The starting design is a 92-residue minibinder that sits against the SET domain of Set2, a histone-lysine N-methyltransferase from Drosophila melanogaster.

Target sequence: WPCRVFRTEKKGCGITAELLIPPGEFIMEYVGEVIDSEEFERRQHLYSKDRNRHYYFMALRGEAVIDATSKGNISRYINHSCDPNAETQKWTVNGELRIGFFSVKPIQPGEEITFDYQ

Starting binder: QKDASKFSGLNLGIEFTEDEDIVVEAANEIWDAMKEKGHLELALELFERGASDEEFDELEKEIIKELGLEDFLKKKGVKLLTSSEVRKSVSQ

Folding the sequences together gives this model.
């Protein structure tokens, strides 16, 4: 689904829908580098040395993590809400576990896409 | 497993710079260029037809080649990648 990145003073960045998104639709994938737990710890240590650096991790399964910090897509800007209009789902696609954002209610054009990341 | 065609879409990858203002500017320029060149319309058509992940991967390759933003993105320190290129880390 077509989405735009916007900037706010409150949250930094966010994602808005360009078109009406019906409920239950695949919006976009959380794209990033798939790394194991050893590399995850190494990168956490490296990133923590720069307190101003934003980093973007999402747990997959077991020891695997998706790191969208250096390489990823705009989905890393999807913000948290306690009353979200989207959710994450873990899907096995061609034998690989991937994370996608799916709508849970209609999302209007210009509306911010949000999920509960907890 | 689930029908993988329902987990398919345009997820163009980006190699980010650390400056978030630059990243947002670049992301919006990429989006505007894709809209102007008809890539967003094509992606929506593929999505509505239930196109495969492989079909979207080919669209991403075409966009990277034909978008015409190479000099702009290079000056910003931003690079386009396919989503599959991003997921395949140098691990072997």
């Amino acid at each position: 689904w077509p989405c735009r990145v916007f900037r706010t003073e409150k949250k930094g960045c966010g994602i808005t829908a360009e078109l009406l998104i019906p409920p239950g639709e695949f919006i976009m994938e959380y794209v990033g580098e798939v790394i194991d737990s050893e590399e995850f710890e190494r990168r956490q240590h490296l990133y923590s040395k720069d307190r101003n650096r934003h980093y973007y991790f999402m747990a997959l399964r077991g020891e695997a993590v998706i790191d969208a910090t250096s390489k990823g897509n705009i989905s890393r800007y999807i913000n948290h809400s306690c009353d979200p209009n989207a959710e994450t789902q873990k899907w096995t696609v061609n034998g690989e576990l991937r994370i996608g954002f799916f709508s849970v209610k209609p999302i209007q054009p210009g509306e911010e896409i949000t999920f509960d990341y907890q | 497993q689930k029908d993988a065609s329902k987990f398919s879409g345009l997820n163009l990858g980006i190699e980010f710079t650390e400056d978030e203002d630059i990243v947002v500017e670049a992301a919006n320029e990429i989006w505007d260029a894709m809209k102007e060149k008809g890539h967003l319309e094509l992606a929506l058509e593929l999505f509505e037809r239930g196109a495969s992940d492989e079909e979207f991967d080919e669209l991403e390759k075409e966009i990277i080649k034909e978008l015409g933003l190479e000099d702009f993105l290079k000056k910003k320190g931003v690079k386009l990648l396919t989503s599959s290129e991003v997921r395949k880390s140098v691990s072997q």

Every structure and every effect on binding described here comes from computation, not experiment.

The binder's F7 nestles among target residues including F26, W91, I99 and F102, while its I14 and F16 form backbone hydrogen bonds with target G72 and S70. Its first helix runs from target Y77 to C3 and R4, and near its far end V86 rests on target V31, G32 and K71.

## Mutant 1: W31H+D53E

What happens when a first-helix tryptophan becomes histidine and a third-helix aspartate lengthens to glutamate?

Prediction: W31H+D53E outperforms the starting design in silico and becomes the running best.

Like the tryptophan, H31 hydrogen-bonds to the target's C3 backbone and touches target E18. It adds a hydrogen bond to that glutamate and packing against target P2 and R4. Binder E53 keeps the salt bridge to target R98 and reaches N94, though it nears the like-charged E29. Either mutation could account for the gain.

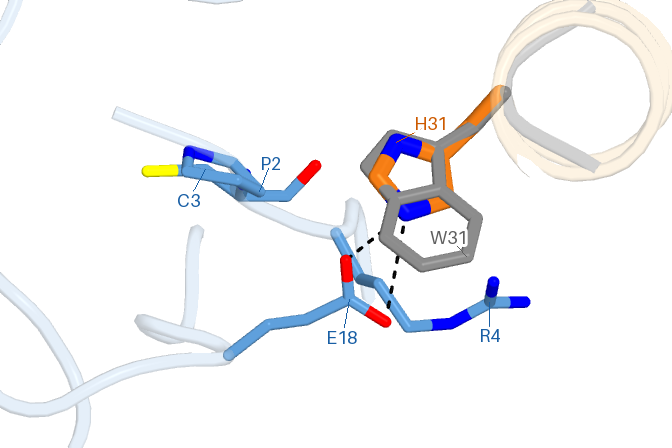
W31H beside target P2, C3, R4 and E18, with the old side chain gray, the new one orange and target residues blue. In every panel, a dashed line is a polar contact in that particular model; some don't hold up in repeat predictions, and the text doesn't count them.

## Mutant 2: E15Q

Does it matter if E15, on the binder's first strand, loses its charge?

Prediction: E15Q leaves predicted affinity about level and is not kept.

Glutamate and glutamine both lie against target K71. No salt bridge is modelled there, which may be why the charge is dispensable.

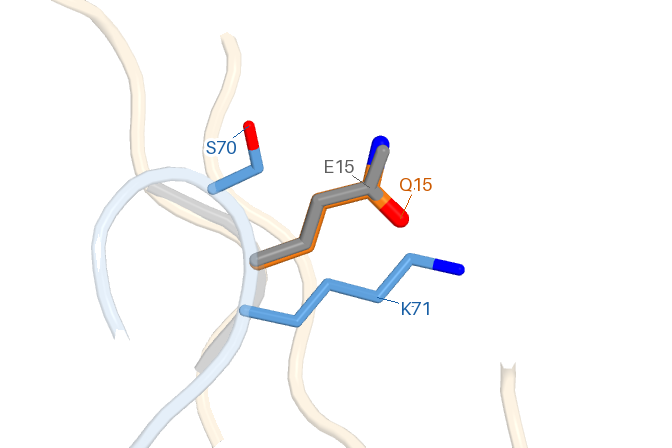
E15Q beside target S70 and K71.

## Mutant 3: F47R

How does arginine fare in place of a phenylalanine on the binder's second helix?

Prediction: With F47R, predicted affinity rises, and the mutation joins the running best.

The phenylalanine leans on target W1 and F26. Arginine preserves that packing while adding a salt bridge to target E25 and a hydrogen bond to the F26 backbone. Its long stem and charged tip plausibly suit an aromatic patch bordered by an acid.

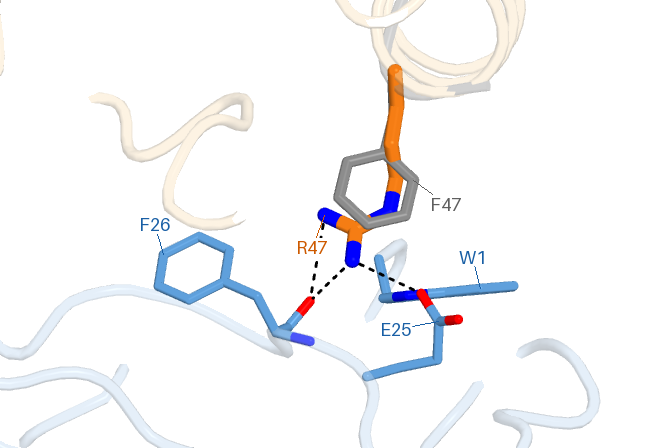
F47R with target W1, E25 and F26.

## Mutant 4: I14L

What if the branch in the binder's I14 moves one carbon outward?

Prediction: I14L is computed to be neutral, so isoleucine stays.

This strand position holds target G72 through a hydrogen bond between backbones, which leucine makes too.

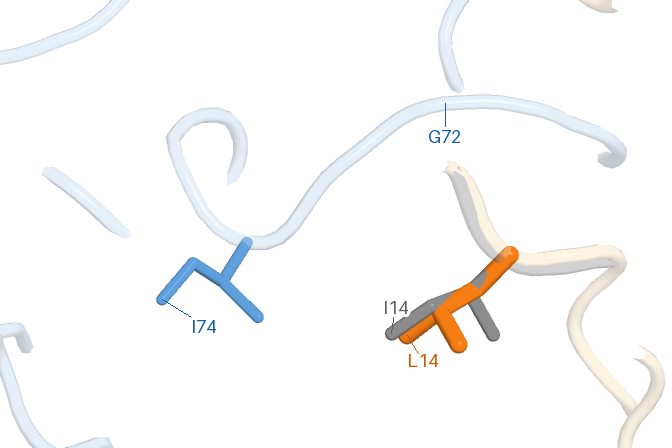
I14L near target G72 and I74.

## Mutant 5: E18D+H31N

What follows from shortening the binder's loop residue E18 while swapping its H31 for asparagine?

Prediction: E18D+H31N underperforms the running best in silico and is dropped.

Binder D18 loses the salt bridge to target R53. N31 retains the hydrogen bonds to target C3 and E18 but gives up the ring's packing on P2, R4 and E18. This pair alone cannot tell us which loss matters.

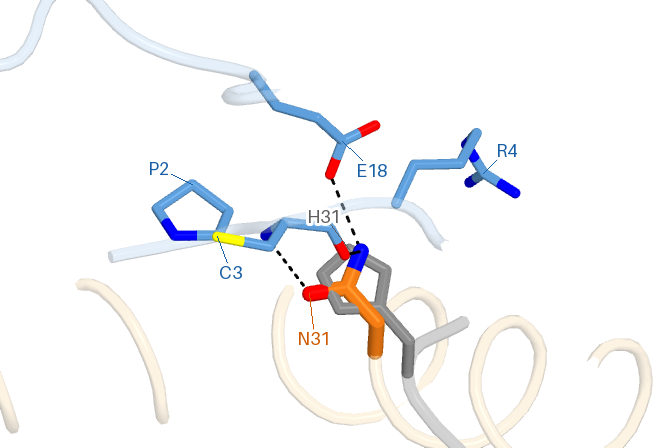
H31N with target P2, C3, R4 and E18.

## Mutant 6: L81Y+S84E

What do a tyrosine on the binder's second strand and a glutamate on its fifth helix do together?

Prediction: L81Y+S84E performs much like the running best in silico, and neither mutation is retained.

Tyrosine rests on target K71 as leucine does, and binder position 84 has no lasting contact with the target in either form.

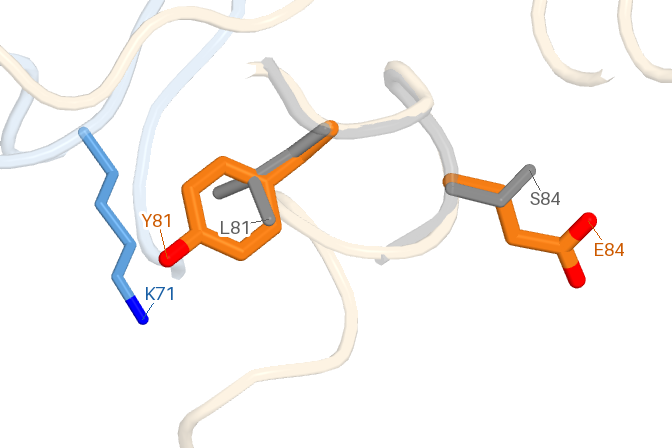
L81Y+S84E with target K71.

## Mutant 7: E15Q

How does E15Q behave now that the binder carries R47?

Prediction: Computed binding is again essentially unchanged, and E15 remains.

The amide takes over the acid's packing against target K71, just as it does without the arginine.

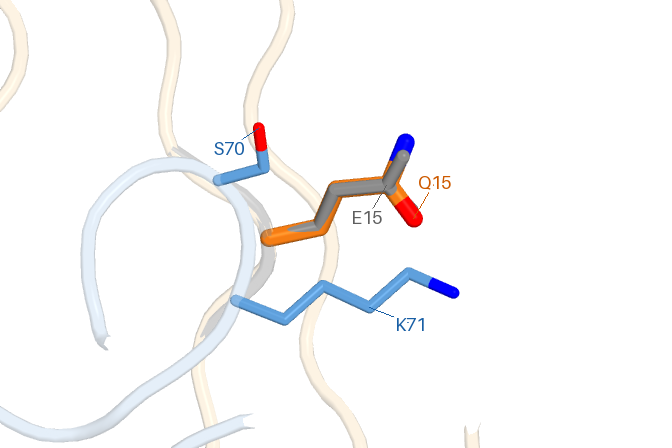
E15Q next to target S70 and K71.

## Mutant 8: V86H

What does histidine do in place of V86 on the binder's fifth helix?

Prediction: V86H is computed to be strongly unfavorable and is discarded.

Valine fits against target V31, G32 and K71, whereas histidine holds only V31. Nearby, binder S83 also loses its contact with V31. A larger, polar ring seems poorly matched to a site that accommodates a compact hydrophobic group.

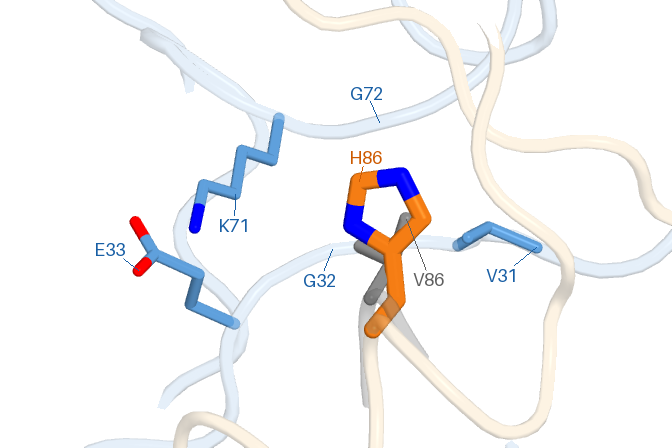
V86H among target V31, G32, E33, K71 and G72.

## Mutant 9: G9V

Suppose the binder's loop residue G9 gains a valine side chain: what then?

Prediction: Predicted affinity falls with G9V, so glycine stays.

Glycine only grazes target F26, while valine packs against it, and binder N11 shifts from target M28 to V31. The added packing does not explain the decline. Perhaps the loop needs a backbone shape that glycine adopts more easily.

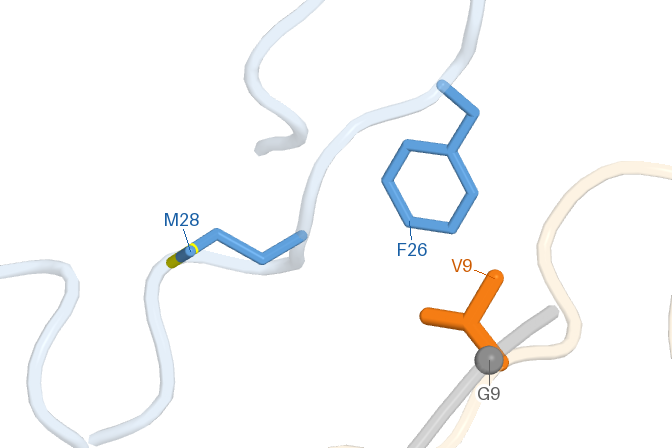
G9V near target F26 and M28.

## Mutant 10: V90Q

Does a polar glutamine at V90, in the binder's tail, make a difference?

Prediction: V90Q has no clear effect in silico and is set aside.

Valine just brushes target E33 and R43, and glutamine brushes only E33, so there appears to be little at stake.

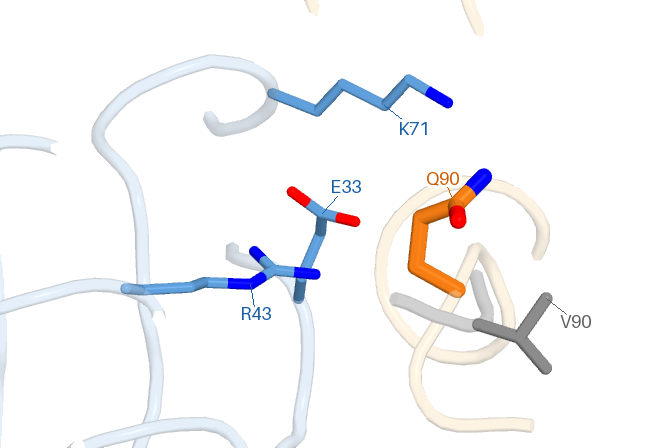
V90Q with target E33, R43 and K71.

## Mutant 11: Q92M

And if the binder's C-terminal glutamine becomes methionine?

Prediction: Modelled affinity holds steady with Q92M, which is not adopted.

The backbone hydrogen bond from Q92 to target R42 gives way to glancing contact with E39 and R42. Chain ends are often mobile, so that bond may be worth little.

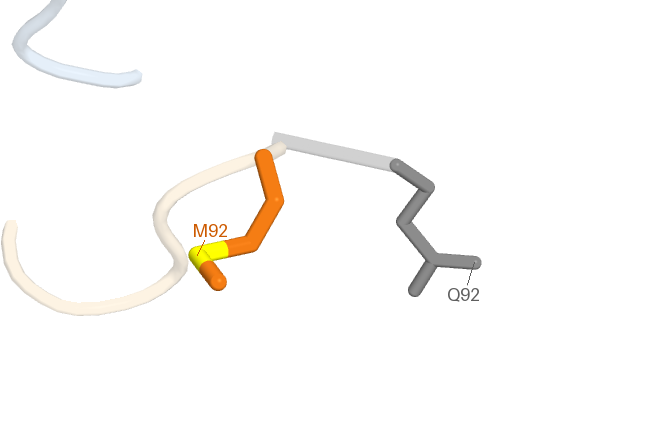
Q92M, with the old binder laid onto the new pose and no target residue close enough to draw.

## Mutant 12: Q1Y

What about tyrosine at the binder's N-terminus?

Prediction: Q1Y underperforms in silico, leaving the running best as it is.

Glutamine skims target T92, and tyrosine finds no stable partner. Farther away, binder N28 stops packing on target V5. These small shifts offer no clear explanation.

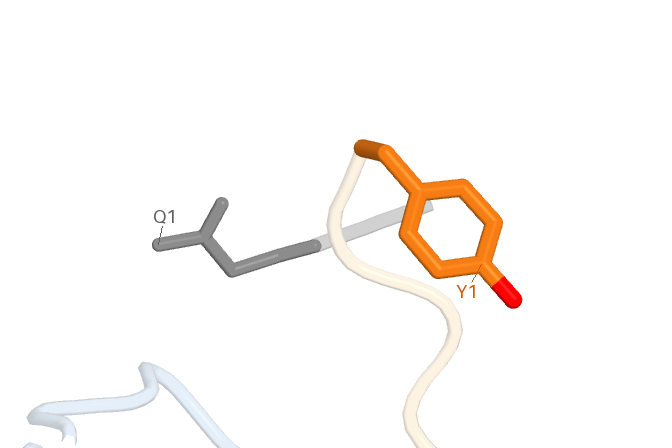
Q1Y, with the old binder overlaid on the new pose and no target residue within drawing range.

## Mutant 13: V86D

How does aspartate, close to valine in size, fare at binder position 86?

Prediction: Predicted affinity falls sharply for V86D, and valine is retained.

Like histidine, aspartate touches target V31 but loses G32 and K71. It forms no salt bridge with that lysine, and binder N11 loses its hydrogen bond to the target's E29 backbone. Together, the two substitutions suggest that this site depends on valine's nonpolar character as well as its fit.

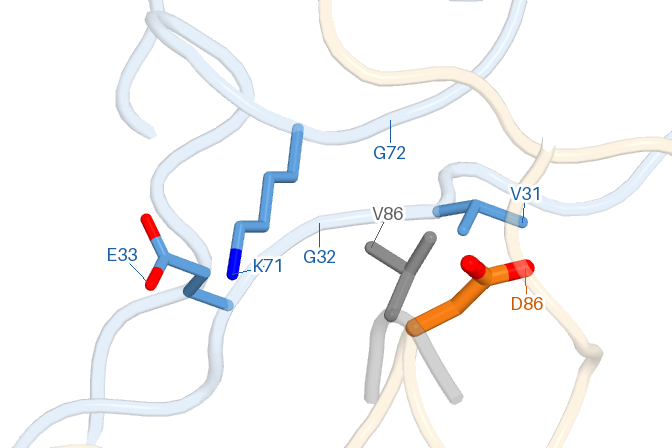
V86D among target V31, G32, E33, K71 and G72.

## Mutant 14: E15H

What does a histidine ring do at the binder's E15?

Prediction: E15H roughly ties with the running best in silico and is not carried forward.

Histidine lies against target K71, as glutamate and glutamine do. That contact seems indifferent to which of the three supplies it.

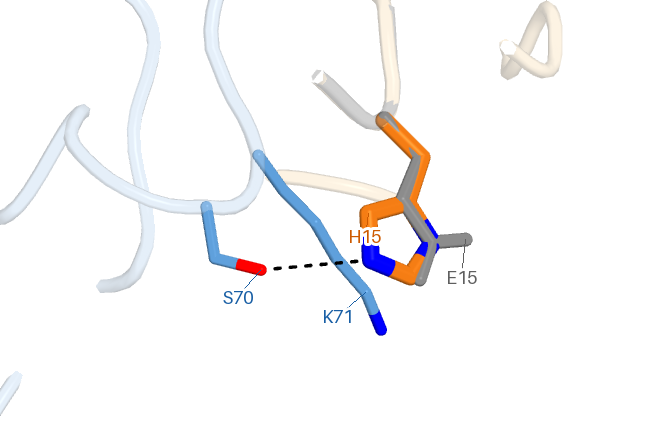
E15H beside target S70 and K71.

## Mutant 15: H31Y

What if the binder's H31 takes on the larger ring of tyrosine?

Prediction: H31Y is computed to make little difference, so histidine stays.

Tyrosine keeps the packing on target P2, R4 and E18 and the hydrogen bond to E18. It trades the C3 backbone hydrogen bond for packing on C3, while binder K35 loses its salt bridge to target E18. Either polar ring apparently serves here.

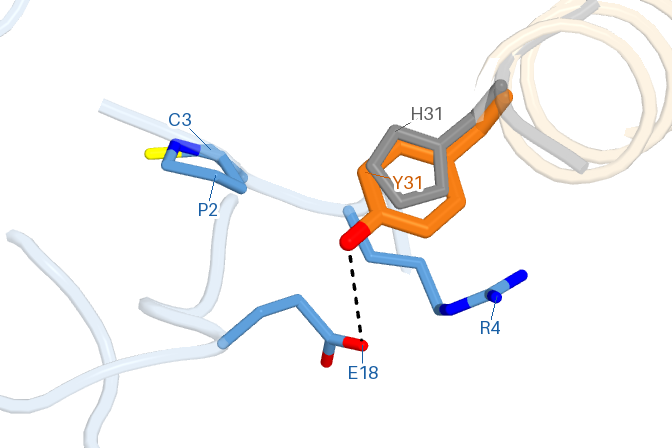
H31Y against target P2, C3, R4 and E18.

## Mutant 16: H31N

How does H31N fare alone, with the binder's E18 left intact?

Prediction: H31N is computed to be unfavorable and is not kept.

The hydrogen bonds to target C3 and E18 survive, but packing on P2, R4 and E18 disappears. Binder L44 also loses target P2, and R47 loses target W1 and its bond to the F26 backbone. Set beside tyrosine, this suggests that ring packing matters, and H31N could by itself explain the decline of E18D+H31N.

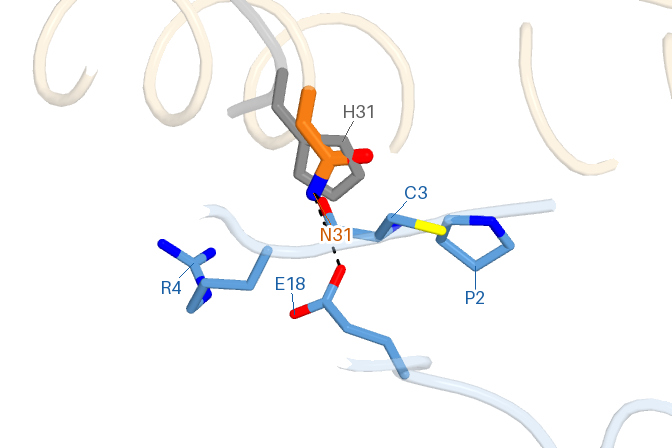
H31N beside target P2, C3, R4 and E18.

## Mutant 17: E18S+L40V

What comes of trimming the binder's E18 to serine and its second-helix L40 to valine?

Prediction: E18S+L40V leaves computed binding about where it is, and the running best stands.

Serine gives up the salt bridge to target R53 but also removes a negative charge near D50, effects that may offset each other. Binder V40 settles onto target P2 as L44 leaves it, and H31 loses contact with target C3 and R4. Compensation between the two mutations cannot be excluded.

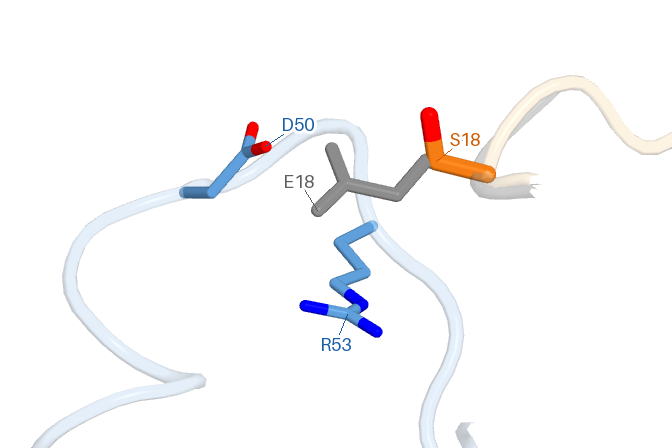
E18S with target D50 and R53.

## What the predictions favor

The best design overall carries W31H+F47R+D53E and far outperforms the start in silico, with a confidently modelled interface.

Final binder: QKDASKFSGLNLGIEFTEDEDIVVEAANEIHDAMKEKGHLELALELRERGASEEEFDELEKEIIKELGLEDFLKKKGVKLLTSSEVRKSVSQ

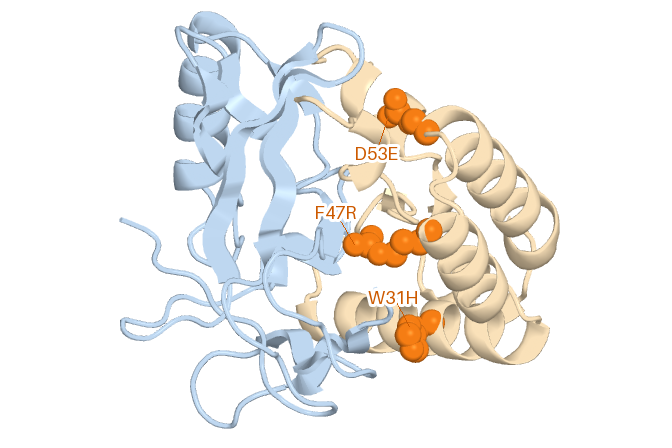
The final complex, with the target pale blue, the binder pale orange and the side chains of W31H+F47R+D53E as orange spheres.

So what does this target want? The predictions favor a compact hydrophobic valine at binder position 86, against target V31, G32 and K71. At binder position 31 they favor a ring that both packs and hydrogen-bonds, either histidine or tyrosine. At 47 they favor arginine, which covers target W1 and F26 while pairing with E25. Binder E53 pairs with target R98, though its separate contribution is untested.

The modelled interface also rests on binder positions that no mutant probes: aromatic F7 and F16, N11 on the target's E29 backbone, and the acids E20, D21 and D32 facing target R76, R7 and R4. Binder positions 14, 15, 81, 84, 90 and 92 tolerate the substitutions tried.

In the binder, the predictions argue against asparagine at 31, valine at 9, tyrosine at 1 and, most strongly, histidine or aspartate at 86.